The target is a mycothiol-dependent enzyme of the maleylpyruvate isomerase family, from Flaviflexus. Its sequence: MDFVTKERSDLISTFERIGPDAPTLCEGWDTEDLLRHMVTREIYPHITLAAKVPWNFSDAIREKNDHLETASFDELLDIYRKGPQKYSPLQVSALNRAFNTLEYVIHHEDIRRAQTPELGRVLDDEDQKAIWGSLKTTGQVSFAMAPVRIILRSPSMVSSPHSPPSVTRTP

The starting binder is a 76-residue minibinder: MEEEYRVKGVLRKNGRELASISMTITGKVSERDLMEYKLIAVMAALVALNDYLEENGEELSEDVEFEIEVTVEKLR

The two are predicted to dock like this:
Amino acid sequence: MDFVTKERSDLISTFERIGPDAPTLCEGWDTEDLLRHMVTREIYPHITLAAKVPWNFSDAIREKNDHLETASFDELLDIYRKGPQKYSPLQVSALNRAFNTLEYVIHHEDIRRAQTPELGRVLDDEDQKAIWGSLKTTGQVSFAMAPVRIILRSPSMVSSPHSPPSVTRTP
Amino acid sequence: MEEEYRVKGVLRKNGRELASISMTITGKVSERDLMEYKLIAVMAALVALNDYLEENGEELSEDVEFEIEVTVEKLR
């Protein structure tokens, strides 16, 4: 089993066992706050990142954002169990490992050590290598300034660049 | 004189807009900032796509084109 997948599963089990309103090592956050963070980061990442500056959202996006902010612990847990959305980049194993491995390990420890401060885990060599690989991959991603166009169609491979650049924003 | 940029993301189904996200920023804007804003717009549009498909019981198919377009426009 992939380490990141195992850690995510163990993290969910820990949330289920401990429930809402328990402390975490994240100052000011209980387990419900931490779960909301994990759901938002993984499934609705635009909410947190967009909150830093004034964005205009269409009604469809705004209504979802508002709902997520008031969701209960049980609702958040149901969402988190389902995992990344069907067409999420996190369905790609390499991206999932790069984006989530360290996050899951850190926040799982934030819950566990808040309950039992001396509790530690022994990670085997494979788990340590996965964590190290995540740190390397995260540091390598960089993109230049360019318009982004993503065409989604199945099963044809329409994501390939088209030879003529005539696809434009015609009215 | 300060620069002004608009970053806009749009989700379309067969050319019809389903959702959008935009911002306008004035002043000193680095290339890294613009890249981050573009990424946010892409993520928001992609989440909106997934939400739309789930809510309507729909999947990607050969008969329907979904497009996510993110642009940066210099206004000044």
């Amino acid at each position: 089993m992939d380490f990141v997948t195992k850690e995510r599963s163990d993290l969910i089990s820990t949330f289920e066992r401990i429930g809402p309103d328990a402390p975490t090592l994240c100052e000011g956050w209980d387990t419900e706050d931490l779960l909301r963070h994990m759901v938002t980061r993984e499934i609705y990442p635009h909410i947190t990142l967009a909150a830093k500056v004034p964005w205009n959202f269409s009604d469809a996006i705004r209504e979802k954002n508002d709902h997520l902010e008031t969701a209960s612990f049980d609702e958040l847990l149901d969402i988190y169990r389902k995992g990344p959305q069907k067409y999420s980049p996190l369905q790609v194993s390499a991206l999932n490992r790069a984006f989530n491995t360290l996050e899951y390990v850190i926040h799982h420890e934030d819950i566990r050590r808040a309950q039992t401060p001396e509790l530690g885990r022994v990670l085997d060599d494979e788990d340590q290598k996965a964590i190290w690989g995540s740190l390397k991959t995260t540091g390598q991603v960089s993109f230049a300034m360019a318009p982004v166009r993503i065409i989604l169609r199945s099963p044809s491979m329409v994501s390939s660049p088209h030879s003529p650049p005539s696809v434009t924003r015609t009215p | 004189m300060e620069e002004e940029y608009r970053v806009k993301g749009v989700l379309r189904k067969n050319g019809r807009e389903l959702a959008s996200i935009s911002m306008t920023i004035t002043g000193k804007v680095s290339e890294r900032d613009l890249m981050e804003y573009k990424l946010i717009a892409v993520m928001a549009a992609l989440v909106a796509l997934n939400d739309y498909l789930e809510e309507n019981g729909e999947e990607l198919s050969e008969d329907v084109e979904f497009e996510i377009e993110v642009t940066v426009e210099k206004l000044r």

The site combines helical target residues, including His46, Leu49, Ile61 and Lys64, with loops carrying Val53, Trp55, Phe57, Gln85, Tyr87 and Pro89. All structures and binding outcomes here are computational estimates, and none has been measured. Each round alters the template, meaning the best design so far.

Q: Is there any binding benefit from Met23→Pro? In the binder's second strand, Met23 rests against target Val53 and Trp55.

A: None. It is a large predicted liability, and the template stays. The variant cannot be placed reliably on the target. Proline lacks an amide hydrogen and restricts the backbone, so it may disturb the neighboring hydrogen bond between binder Ser22 and target Asn56.

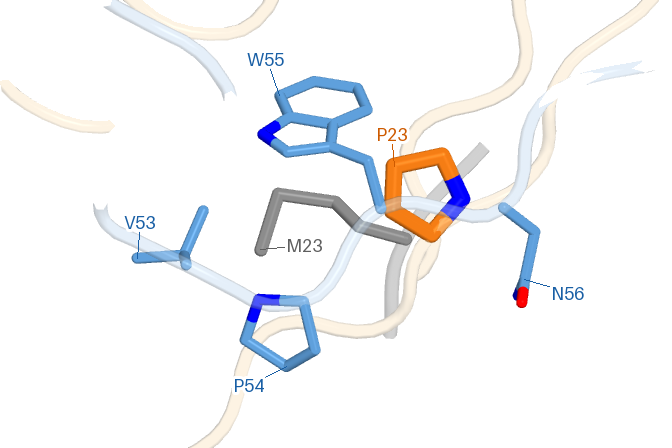
Met23→Pro is overlaid on the template's pose near target Val53 and Trp55, with the old side chain gray, the new one orange and target residues blue. Dashes in these pictures mark polar contacts in a single prediction; the text counts only contacts that most of the models share.

Q: Could Ile21→Ala with Phe66→Trp weaken the interaction? Ile21, in the second strand, touches target Trp55 and Phe57. Phe66, in the third, shares a backbone hydrogen bond with target Leu152.

A: Unlikely; predicted binding is far stronger, and both substitutions enter the template. Ala21 keeps both aromatic partners, while Trp66 meets target Val148 and pairs its backbone with Arg149. A few contacts disappear, including binder Val42's with Val148. A better fit at position 21 or altered strand pairing could explain the gain, but neither substitution is tested alone.

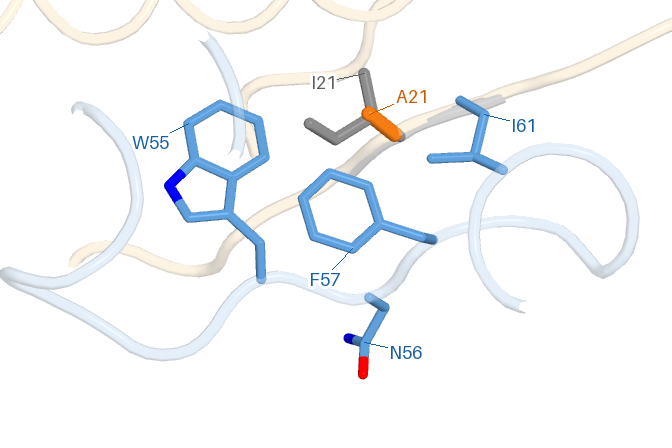
Ile21→Ala is shown in the new pose beside target Trp55, Phe57 and Ile61.

Q: Does Met23→Pro retain, exceed or fall short of this new template's binding? Met23 still lies against target Val53 and Trp55.

A: It falls far short in the prediction and is dropped. Again no dependable pose emerges, consistent with proline disturbing the strand.

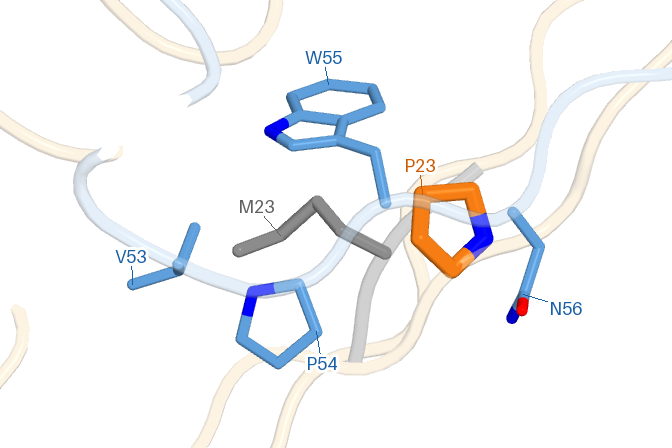
Met23→Pro is overlaid on the template's pose beside target Val53 through Asn56.

Q: Does binding gain from Tyr37→Trp with Lys38→Ile in the binder's helix? Tyr37 only grazes target Val53 and Trp55, and Lys38 has no lasting partner.

A: No, predicted binding is far weaker, and the template stands. Trp37 contacts target Trp55 and Ile38 reaches Leu152, but binder Glu54 loses its salt bridge to target Lys82. That loss may contribute, though the contacts do not clearly explain so large a drop.

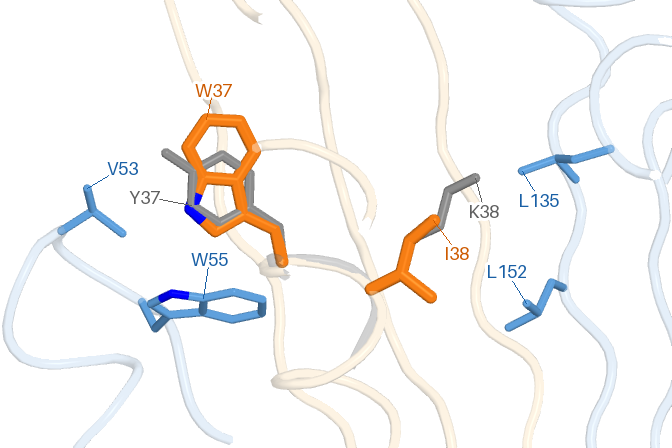
Tyr37→Trp and Lys38→Ile appear in the new pose with target Val53, Trp55, Leu135 and Leu152.

Q: Could Ala21→Trp weaken the interaction? The alanine sits against target Trp55 and Phe57.

A: Yes, it is predicted to weaken it greatly, so alanine stays. No convincing complex is found. The bulky indole probably lacks room where the binder's strand runs close to the target loop.

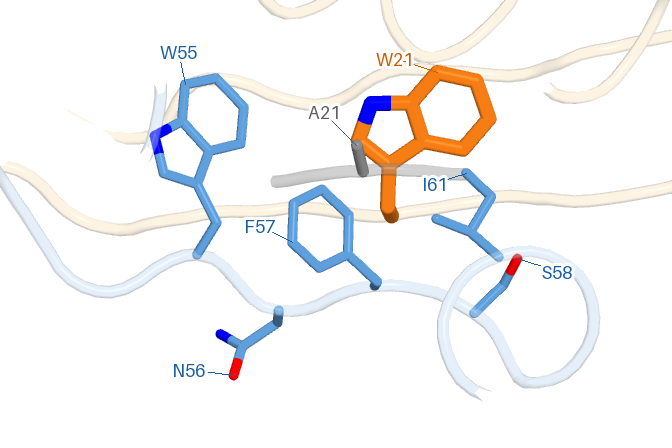
Ala21→Trp is overlaid on the template's pose near target Trp55, Phe57 and Ile61.

Q: Does Ala21→Leu with Asp51→Tyr retain, exceed or fall short of the template's binding? Ala21 touches target Trp55 and Phe57, and the helix's Asp51 hydrogen-bonds to target Gln85.

A: Computed binding falls far short, and neither substitution is kept. The binder's placement becomes uncertain. Leucine may crowd the loop, or tyrosine may disrupt the polar contact; this round cannot separate them.

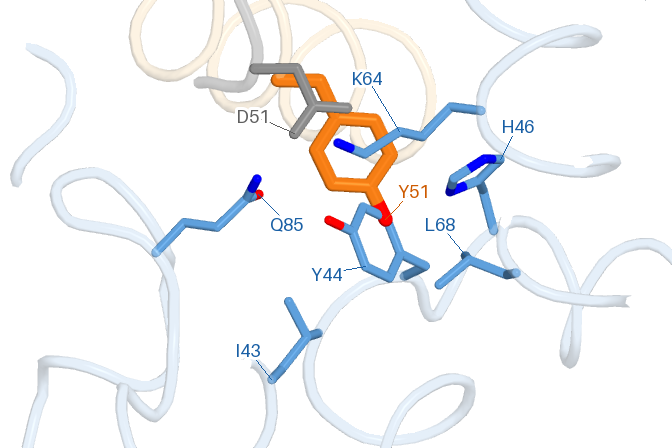
Asp51→Tyr is overlaid on the template's pose near target Tyr44, Lys64 and Gln85.

Q: Is there any binding benefit from Val42→Trp? This helix valine currently makes no consistent target contact.

A: Yes, a predicted benefit, and Trp42 joins the template. It reaches target Pro89 and Phe143, while binder Met43 lets go of Pro89. The large ring plausibly covers nonpolar surface beyond valine's reach.

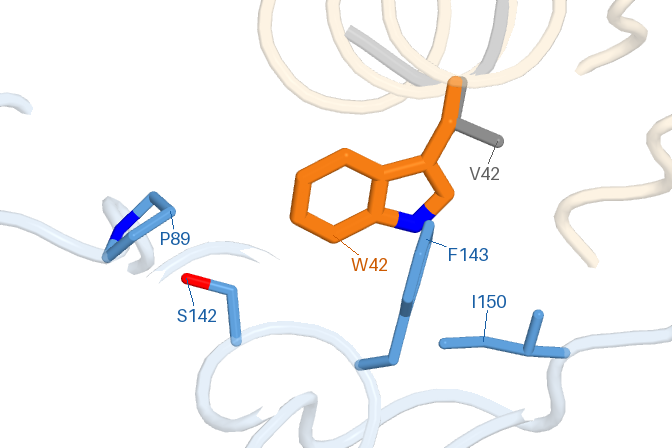
Val42→Trp is shown with target Pro89, Ser142, Phe143 and Ile150.

Q: Could Val47→Lys with Glu59→Lys weaken the interaction? The helix's Val47 nestles against target Tyr44 and His46, and Glu59, in a binder loop, forms a salt bridge with target Lys86.

A: Yes, modelled binding is much weaker, and both are discarded. There is no trustworthy pose to inspect. Burying a charge at position 47 could be costly, as could facing Lys86 with another lysine.

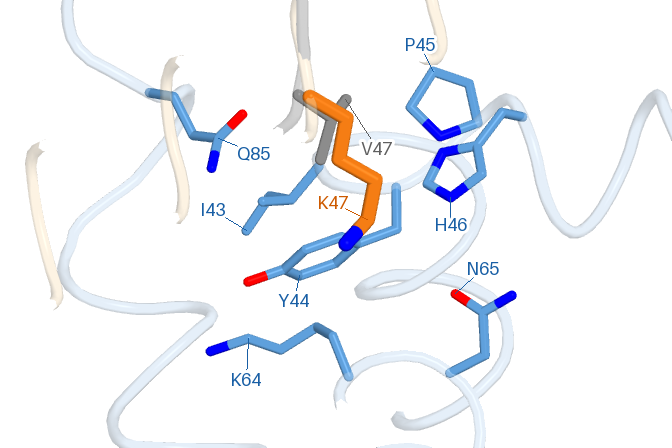
Val47→Lys is overlaid on the template's pose near target Tyr44, His46 and Lys64.

Q: Does Met23→Trp with Asp51→Leu match, beat or trail the template? Met23 contacts target Val53 and Trp55, while Asp51 now hydrogen-bonds to target Tyr44 and Gln85.

A: It trails far behind in predicted binding and is set aside. No reliable arrangement emerges. Leucine cannot make aspartate's side-chain hydrogen bonds, and tryptophan may be too bulky for the loop, so either could be responsible.

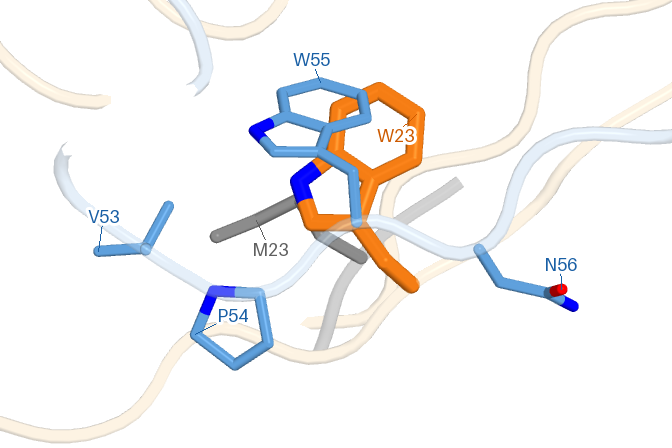
Met23→Trp is overlaid on the template's pose beside target Val53 through Asn56.

Q: Does Val47→Ser bring any binding benefit? It replaces the valine lying against target Tyr44 and His46.

A: No predicted benefit and no harm, so the template keeps valine. Ser47 hydrogen-bonds to target Gln85. Binder Met43 also gains contact with target His46, and binder Glu65 a salt bridge with target Arg149. These additions may offset the lost packing.

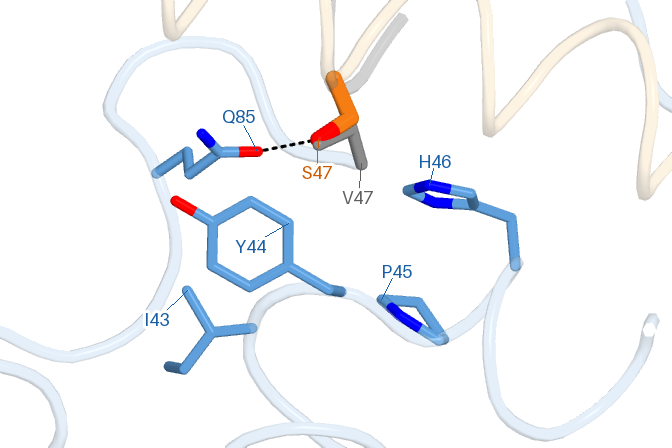
Val47→Ser is shown with target Tyr44, His46 and Gln85.

Q: Could Met23→Pro weaken the interaction now that Trp42 is present? Met23's target partners remain Val53 and Trp55.

A: Yes, predicted binding weakens, though less severely than before, and methionine stays. Pro23 touches only Trp55, while binder Tyr37 picks up Val53. Binder Trp42 loses target Phe143, and binder Val72 loses its backbone bond to target Arg153. Proline's effect thus seems to spread beyond its own strand.

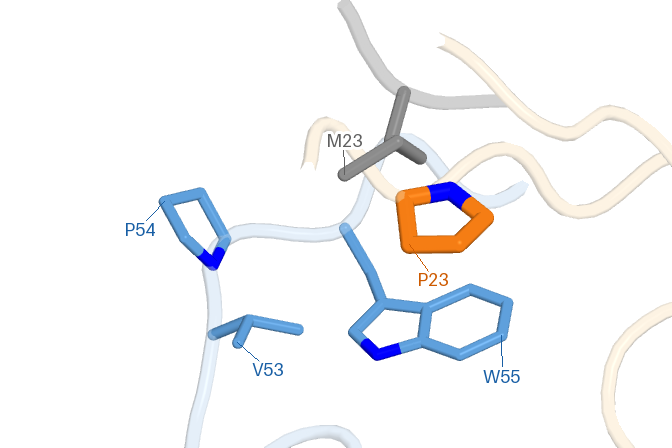
Met23→Pro is shown with target Val53, Pro54 and Trp55.

Q: Does Glu73→Asp retain, exceed or fall short of the template's binding? Glu73, in the third strand, just brushes target Pro155.

A: It is expected to retain it, and the template is unchanged. The shorter aspartate finds no regular partner, suggesting that the original contact matters little.

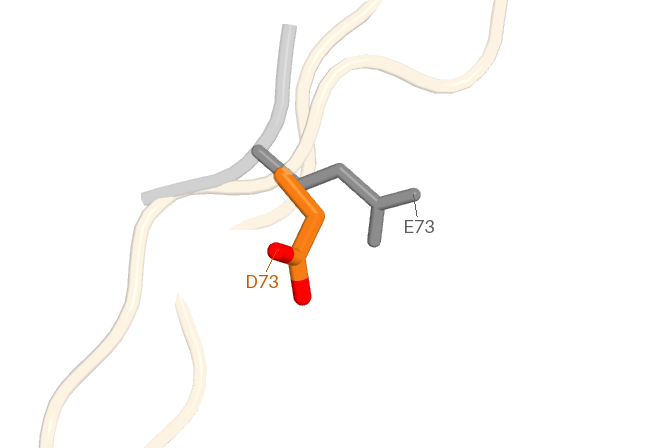
Glu73→Asp appears in the new pose, with no target residue close enough to draw.

Q: Is anything gained from Trp42→Met? The tryptophan lies against target Pro89 and Phe143.

A: No, it is a predicted liability, and Trp42 remains. Methionine holds neither contact. Like valine it is hydrophobic, so the ring's size and shape appear to be what count.

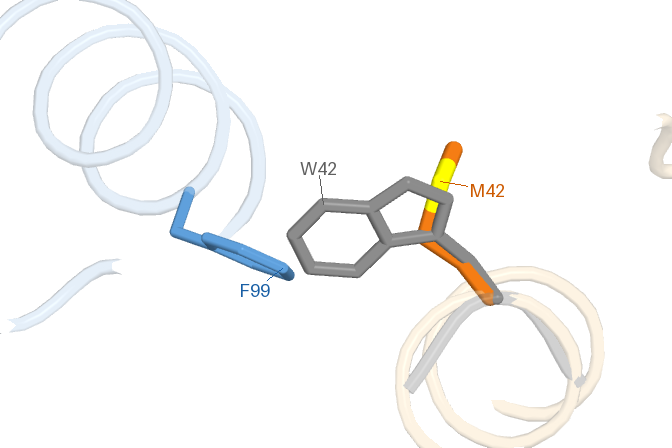
Trp42→Met appears in the new pose with target Phe99.

Q: Could Ile40→Leu with Asn50→Asp, both in the helix, weaken the interaction? Ile40 touches target Leu49, Ala50 and Trp55. Asn50 lies against target Gln85 and Tyr87 and hydrogen-bonds to the backbone of Lys86 and Tyr87.

A: Yes, the predicted loss is large, and the pair is rejected. The binder has no well-defined placement. Aspartate lacks asparagine's hydrogen-bond donor, and leucine branches differently from isoleucine; either might spoil a close fit.

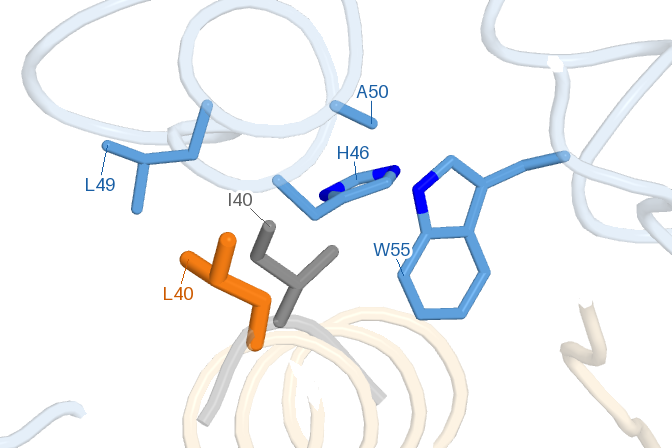
Ile40→Leu is overlaid on the template's pose near target His46, Leu49, Ala50 and Trp55.

Q: Does Glu69→Arg retain, exceed or fall short of the template's binding? This third-strand glutamate contacts target Ile151 and forms a salt bridge with Arg153.

A: It exceeds it in the prediction and becomes the template. The pose shifts, leaving Arg69 without a stable partner. Binder Val70 and Val72 lose their backbone bonds to target Ile151 and Arg153, and Trp42 loses target Phe143. These contacts do not explain the improvement.

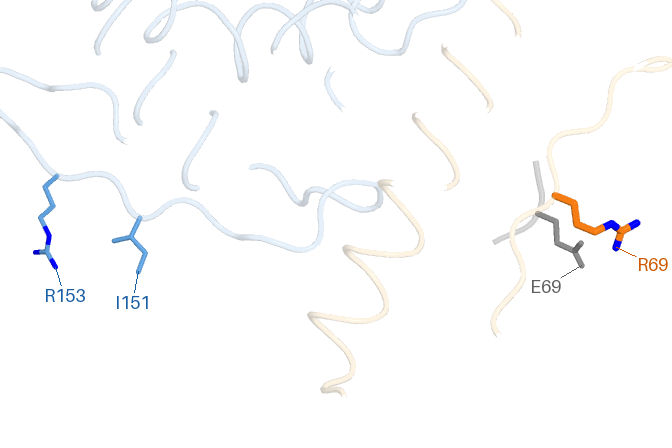
Glu69→Arg is shown with target Ile151 and Arg153.

Q: Is there any binding benefit from Arg32→Pro with Met35→Phe? Neither helix residue consistently touches the target.

A: Neither benefit nor harm is predicted, and the template stays. The replacements make no lasting contacts either. Proline may be tolerated because it sits near the helix's start.

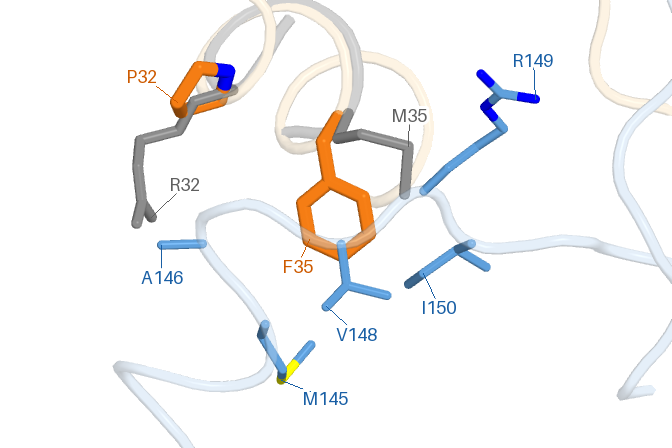
Arg32→Pro and Met35→Phe appear in the new pose with target Met145, Ala146 and Val148 through Ile150.

The best design carries Ile21→Ala, Val42→Trp, Phe66→Trp and Glu69→Arg. Its interface is confidently modelled, and it is predicted to bind far better than the starting design.

Its sequence: MEEEYRVKGVLRKNGRELASASMTITGKVSERDLMEYKLIAWMAALVALNDYLEENGEELSEDVEWEIRVTVEKLR

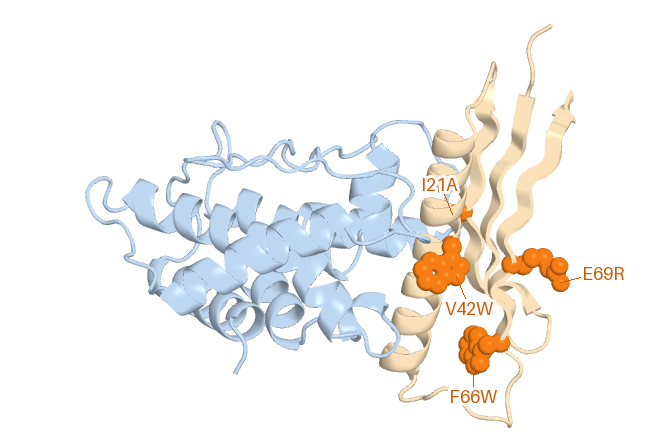
The whole final complex shows the target in pale blue, the binder in pale orange and the substituted side chains as orange spheres.

The predictions favor a binder strand whose Ser20 and Ser22 pair with the backbone of target Ser58 and Asn56, with a small side chain at 21 and methionine at 23 beside target Trp55. Along the helix, they favor tryptophan at 42 against target Pro89, and accept valine or serine at 47. The best design also keeps nonpolar Ile40, hydrogen-bonding Asn50 and Asp51, and acidic Glu59 opposite target Lys86, although these are only tested in paired substitutions. Trp66 and Arg69 end without steady contacts, so their roles are uncertain.

The predictions disfavor proline at 23, tryptophan at 21 and methionine in place of Trp42. With less certainty about the individual culprit, they also argue against hydrophobic replacements for Asp51, lysines at 47 and 59, Trp37 with Ile38, and Leu40 with Asp50.